Designing a minibinder against a Bacillota methylated-DNA--protein-cysteine methyltransferase

Our target is the methylated-DNA--protein-cysteine methyltransferase from Bacillota, with this sequence: MNYYARYNSIIGELYIIVDEKGLKRIELCKENFQAYLSKNKDIKENTLACNEIIKQLEEYFKGERKTFELSISLEGTEFRKKVWRALMKIPYGETRSYSDIAIDIENPNSVRAVGGANRSNPIPIIIPCHRVIGKNGSLTGYLGDKMEIKRRLLEIEGVRYQ

The minibinder we start from is: GLASAVERLERLTDEANDALARGASLEEFRRLLEELSDAVEDVIYANPGFGDPHYDELPQSPLERRLVAAYDRFATAFGEVFDAIKALEAQ

Modelled complex:
Amino acid sequence: MNYYARYNSIIGELYIIVDEKGLKRIELCKENFQAYLSKNKDIKENTLACNEIIKQLEEYFKGERKTFELSISLEGTEFRKKVWRALMKIPYGETRSYSDIAIDIENPNSVRAVGGANRSNPIPIIIPCHRVIGKNGSLTGYLGDKMEIKRRLLEIEGVRYQ
Amino acid sequence: GLASAVERLERLTDEANDALARGASLEEFRRLLEELSDAVEDVIYANPGFGDPHYDELPQSPLERRLVAAYDRFATAFGEVFDAIKALEAQ
């Protein structure tokens, strides 16, 4: 029983997907969302099912919310879920590096895989992959529209970057 | 670009292995941990797909093969530097 909603935010249109466990995915790109729908035929539009998620996102974009109180439906390998949970511990307005995350999950040898997990984040904004930047403050590692989205999220949170 | 990031990662990995062999100071290991972190992150940022689970299944250029080899050496050295720091901090 999966639903989706479209939400026009200050960073563009967001495509929110929920299941019976809660928030499952946020797509930031129309093409990726359409590809997701083509692989998942039983998803129906239902904005009411996503109302609380949209409300909290609106509050976040207004600078009124610093933490999310939402049920999350994570799917992925145990390693990826461990990384995503570690990302969720990064406080609003703070940043970490990939190496910091690898150390935090007690697997310092895994920096490469942490980068991959960060890049594959199914629920951006709520799982704050944008809070992972280089130790020198660099935002490299994202391409095109995703880089601009990362910059705007960091600016909302008052984070300075290079 | 990617070539210079890989070269820096290789040089720092060599330096870390030398420091481990000498039994370097806590201060030197802390510096190496920070520099190795910066270097590997530059590599990852210069090649965003490197961490993806199917990366090694794709055809690889000579530079990409060099990157994989450099990362493998880095990962071992980085873990050992981390362990050395923990051991020295424990007294």

Every structure and outcome here is computed by a prediction model rather than measured, and real binding may differ.

In the first trial, the mutation Y45→I gives no predicted change in binding relative to the starting design, our initial reference. Y45 sits on the binder's second helix, where its ring rests against the target's Y98, T140 and G141. Isoleucine keeps the hydrophobic character but gives up the ring and the hydroxyl. The model cannot place this variant on the target with confidence, so the tie is weak evidence that the ring is dispensable. We keep tyrosine.

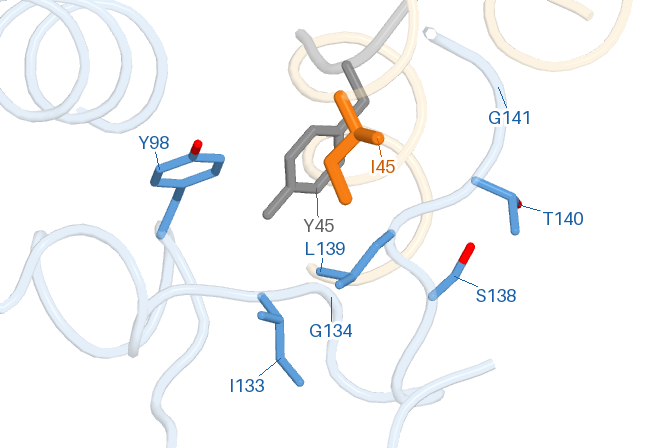
Y45→I near the target's Y98, T140 and G141, with the old side chain in gray, the new one in orange and target residues in blue. Only one of the repeated predictions is pictured each time, with dashes for its possible hydrogen bonds; the description keeps to bonds found in a majority of the models.

For the Y71→K variant, the predicted strength of binding shrinks. Y71, on the binder's third helix, hydrogen-bonds to the target backbone at N109, V111 and R112, and lies against R112. With lysine, no reliable bound arrangement emerges. We can infer that a flexible chain is a poor substitute for a rigid ring that holds a hydroxyl in place, and a positive charge beside an arginine may add to the cost. Y71 stays.

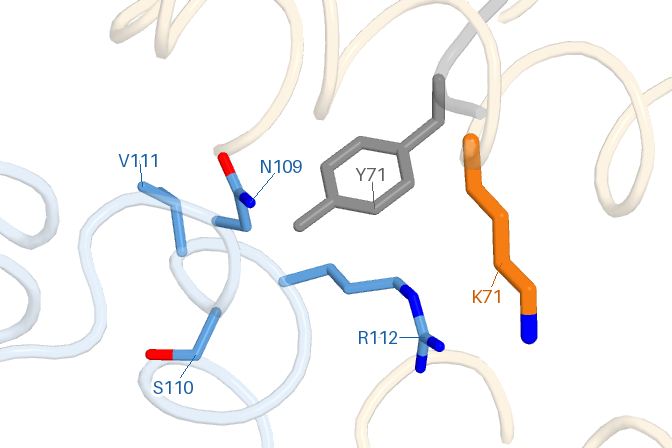
Y71→K beside target residues N109, S110, V111 and R112.

The next trial, F50→Y, brings a predicted loss of affinity. F50 belongs to the binder loop between the second and third helices. It leans on the target's R112 and also hydrogen-bonds to it through its own backbone. Tyrosine could in principle do both, yet the variant's placement is uncertain, so the contacts cannot explain the loss. Perhaps the added hydroxyl lacks room or a partner. We stay with phenylalanine.

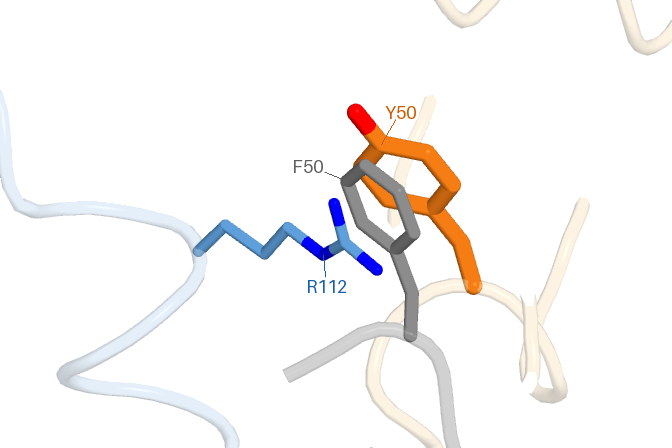
F50→Y next to the target's R112.

With H54→D in place, the binder is expected to bind the target better. This position is in the same loop, but neither histidine nor aspartate makes a steady contact with the target, so there is no direct explanation. Extra negative charge might suit a loop that faces the target's R112 and R119, or aspartate might help the loop hold its shape. The design with D54 becomes the reference.

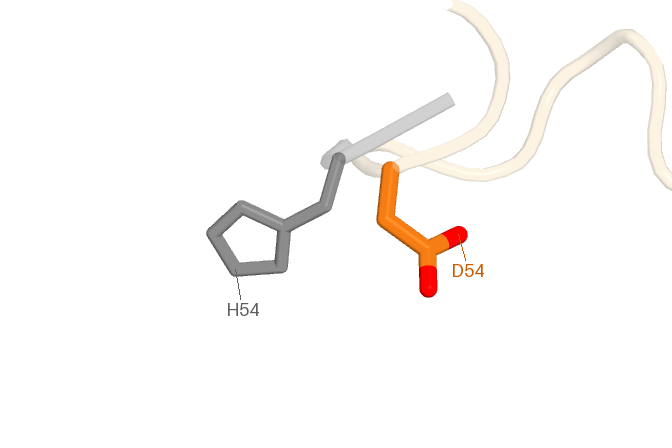
H54→D, with no target residue near enough to be drawn.

With G51→L, the target is predicted to be engaged far better than by the reference. Glycine at this loop position only grazes the target's R112 and G116. Leucine reaches in among Y98, R112, G115 and R119. Notice why that might suit it: the target's glycine leaves room, while a tyrosine ring and the hydrocarbon stems of arginines can make a fairly greasy wall. The likely gain comes from filling that hollow.

The surroundings shift too. The backbone of the binder's P48 picks up a hydrogen bond to the target's R119, while the binder's I44 loses touch with V111 and its Y71 loses the bond to the N109 backbone. We carry L51 forward along with D54.

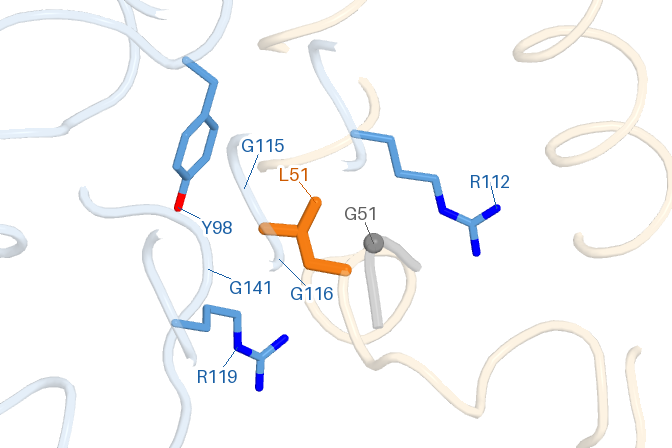
G51→L among target residues Y98, R112, G115, G116 and R119.

The mutation F82→Y leaves predicted binding about as it is. In the reference, F82 on the binder's third helix sits against the target's P108. Tyrosine keeps that contact and also touches I103. Both residues offer a flat ring to the proline, and the hydroxyl seems to add little. The reference keeps F82.

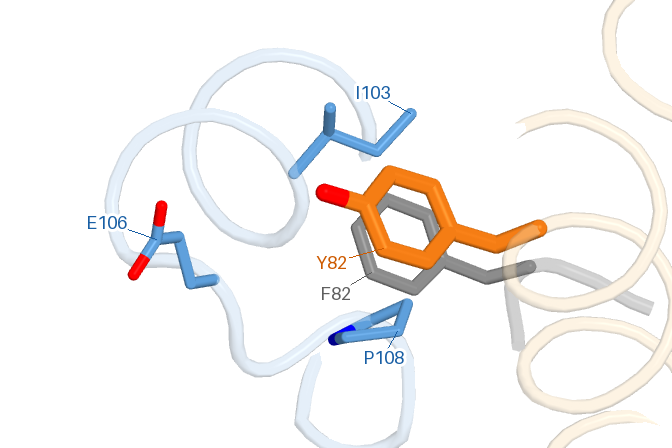
F82→Y near the target's I103, E106 and P108.

Now S37→G and E41→D together: a better binder, by prediction. The two positions lie a turn apart on the binder's second helix. Serine 37 rests against the target's K135, whereas glycine there makes a backbone hydrogen bond to S99. Glutamate 41 lies against the target's S97 and Y98, and hydrogen-bonds to the S99 side chain and the backbone of Y98 and S99. The shorter aspartate gives up Y98, stays bonded to both parts of S99, sits against that residue and adds a hydrogen bond to S97. Farther away, the binder's F82 gains contact with the target's E106.

One reading is that smaller residues let the helix settle closer to the target's serines. Since the mutations arrive together, we cannot credit either alone. Both enter the reference.

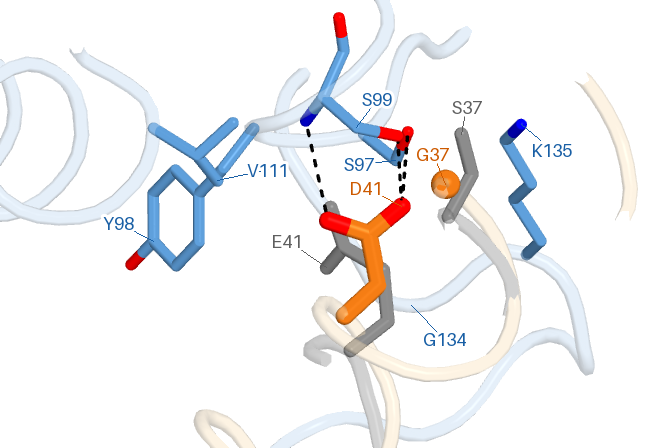
S37→G and E41→D facing the target's S97, Y98, S99 and K135.

For the variant with P53→E and G79→A, the predicted strength of binding holds about level. P53, in the binder's loop, has no steady target contact, and glutamate there forms a salt bridge with the target's R80. At position 79 on the third helix, glycine and alanine alike only brush the target's P108 and N109. So a new salt bridge need not bring a net gain, perhaps because water competes for exposed charges or because the loop misses its rigid proline. Neither mutation is kept.

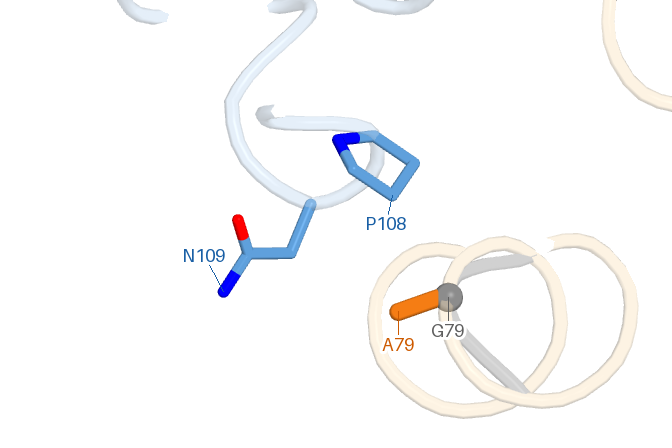
G79→A beside the target's P108 and N109.

Combining V40→Y with L51→K brings a large predicted loss of affinity. V40, on the binder's second helix, meets the target's V111, and L51 occupies the hollow by Y98, R112, G115 and R119. The model finds no trustworthy placement for this variant. Tyrosine may be too bulky for a snug valine-to-valine contact, and lysine would bring a positive charge between the target's arginines. Either or both could be responsible. The reference stands.

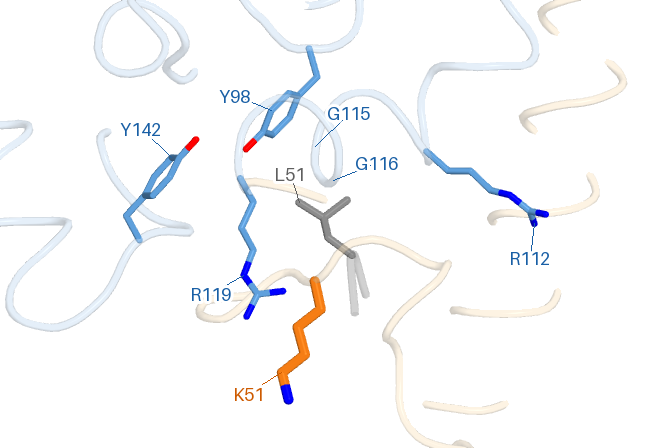
L51→K among the target's Y98, R112, G115 and R119.

With L51→N alone, the binder is expected to bind the target less well. Of leucine's partners, asparagine retains only the target's G115, losing Y98, R112 and R119. Its amide is polar and somewhat smaller than leucine's branched hydrocarbon. Taken with the earlier result for glycine, this suggests that the hollow rewards nonpolar bulk that can reach its walls. L51 remains.

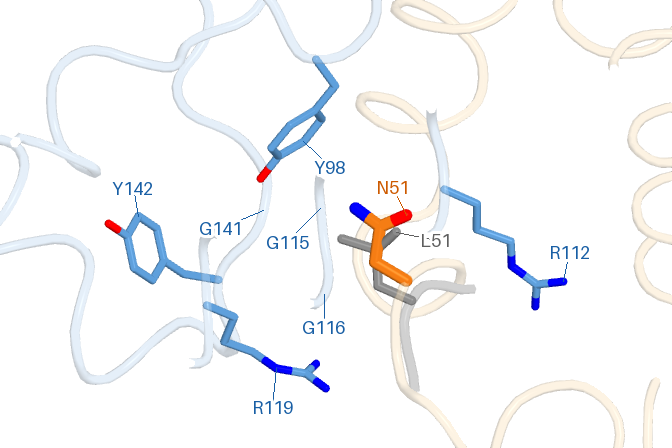
L51→N with target residues Y98, R112, G115 and R119.

With G79→A on its own, the target is engaged about as well as by the reference, according to the model. This time the methyl group settles against the target's P108, which glycine only skims. Alanine also generally suits a helix better than glycine, but these small advantages do not show in the outcome. We keep G79.

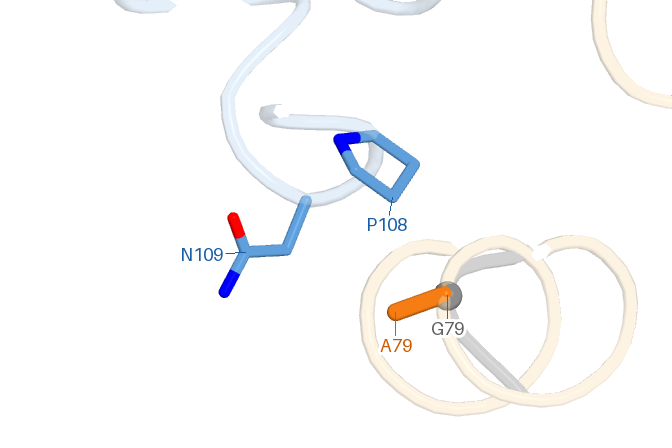
G79→A next to target residues P108 and N109.

The mutation E80→R in the binder's third helix leaves predicted binding essentially unchanged. Neither side chain has a lasting contact with the target, which probably explains why even a reversal of charge is tolerated. The binder retains E80.

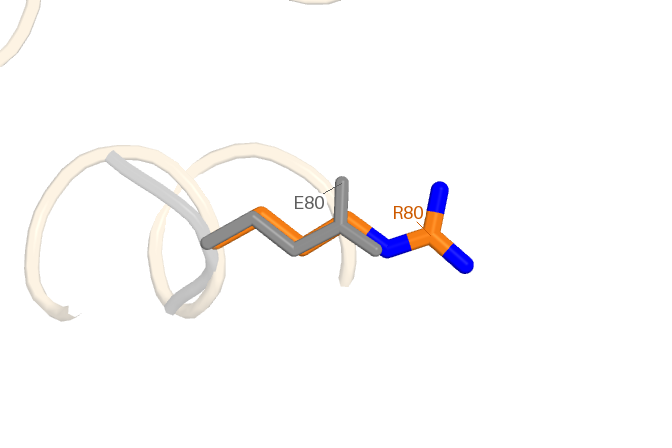
E80→R, with no target residue close enough to appear.

Next, F82→M: a worse binder in the prediction. Phenylalanine now contacts the target's I103, E106 and P108, and methionine touches the very same residues, so the list of partners does not explain the drop. Recall, though, that tyrosine was tolerated here. We can infer that a broad, rigid ring covers this patch better than a thin, flexible chain. F82 stays.

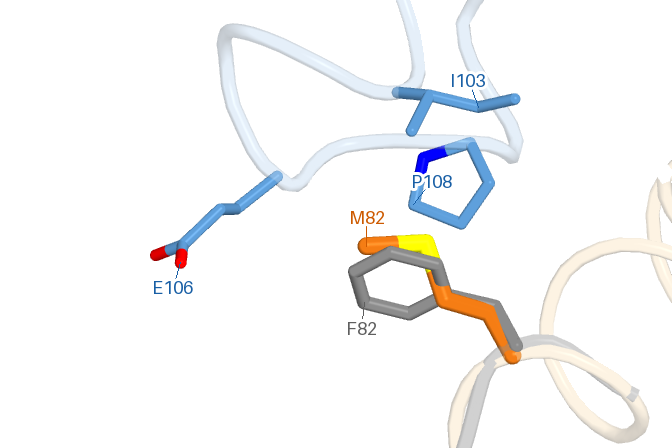
F82→M against the target's I103, E106 and P108.

For the V6→I variant, the predicted strength of binding stays about the same. Position 6 is on the binder's first helix, and neither residue makes steady contact with the target. Elsewhere the binder's A75 comes to rest against the target's N109, with no evident benefit. We leave valine in place.

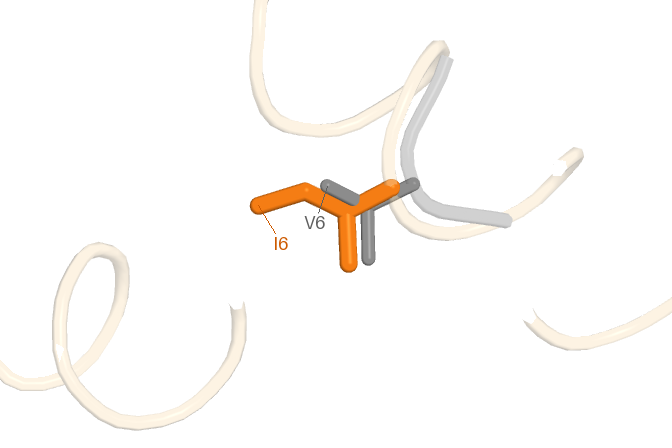
V6→I, with no target residue within drawing range.

The mutation D41→I produces a large predicted loss of affinity. Aspartate hydrogen-bonds to the target's S97 and S99, including the S99 backbone. Isoleucine lies against S97, Y98 and S99, but its side chain can make none of those bonds. The binder's V40 also loses its contact with the target's V111, while its D38 gains one with K135. Glutamate and aspartate both offer hydrogen-bond acceptors here, and covering these polar groups with hydrocarbon probably leaves them unsatisfied. We keep D41.

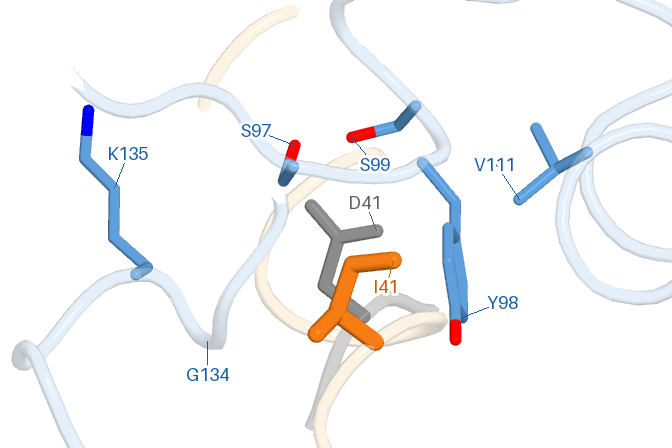
D41→I facing target residues S97, Y98 and S99.

With D52→E and Y71→D in place, the binder is expected to bind the target far worse. In the reference, the loop residue D52 forms a salt bridge with the target's R119, while Y71 lies against R112 and bonds to its backbone. The variant cannot be positioned with any confidence. Glutamate preserves the charge at 52 but lengthens the reach, and aspartate at 71 has neither the ring nor the length of tyrosine. The earlier lysine result makes losing Y71 a reasonable suspect, though this trial cannot divide the blame. Neither mutation is carried forward.

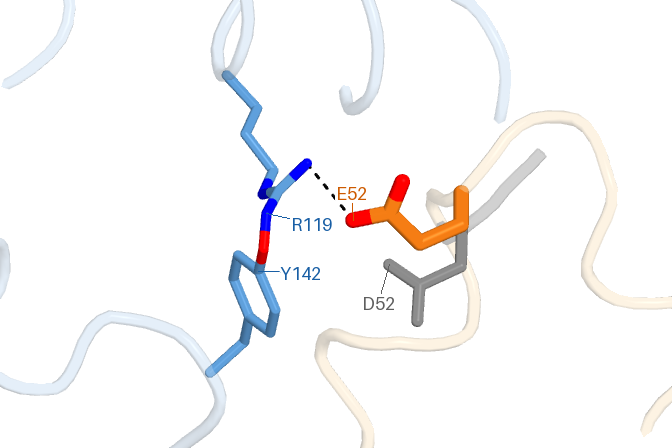
D52→E near the target's R119 and Y142.

With P48→Q, the target is predicted to be engaged about as well as by the reference. Proline at this loop position now makes only glancing contact with the target's R119 and G141. Glutamine forms a backbone hydrogen bond to R119 and lies against G141 and Y142, but the binder's Y45 loses its contact with T140. The gains and the loss may simply cancel. P48 stays.

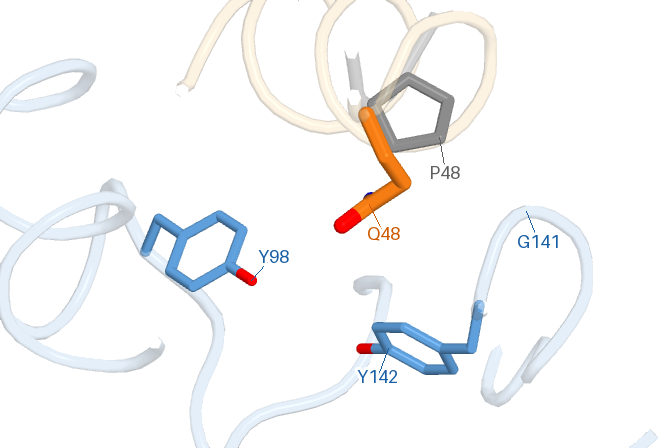
P48→Q beside the target's Y98, G141 and Y142.

The best design overall therefore carries S37→G, E41→D, G51→L and H54→D. It is predicted to bind far better than the starting design, and its interface is modelled with confidence. Here is its sequence: GLASAVERLERLTDEANDALARGASLEEFRRLLEELGDAVDDVIYANPGFLDPDYDELPQSPLERRLVAAYDRFATAFGEVFDAIKALEAQ

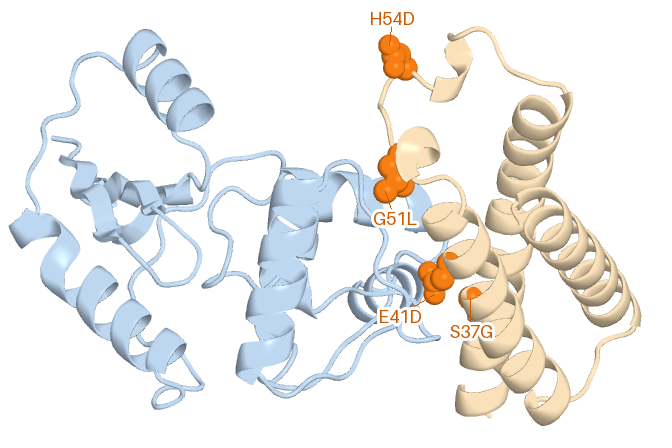
The whole final complex, with the target in pale blue, the binder in pale orange and the side chains that differ from the start as orange spheres.

So what does this target want from a binder? Around its R112 and R119, the predictions favor nonpolar packing combined with acidic partners. The binder's L51 fills the hollow by Y98 and G115, and gave the largest step forward. F50 and Y71 lie against R112, while D56 and D52 form salt bridges with R112 and R119 respectively. Aspartate is also favored at binder position 54, for reasons the contacts do not reveal.

At the target's S97 and S99, the predictions favor a hydrogen-bond acceptor at binder position 41, with the best result from D41 paired with G37. Nearby in the model, the binder's D38 pairs with K135, I44 meets Y98 and Y45 meets T140. The target's I103, P108 and V111 take hydrophobic cover from the binder's L33, V40, F74, F78 and F82, with an aromatic ring preferred at 82. Several of those positions were never varied, so their roles rest on the modelled structure alone.

The predictions argue against a hydrocarbon side chain at binder position 41, glycine or a polar residue at 51, tyrosine at 50, a charged replacement for Y71 and methionine at 82. Added contacts at 48, 53 and 79 bring no clear predicted gain. What the model favors is filling the hollow between the arginines while keeping the target's serines supplied with hydrogen bonds.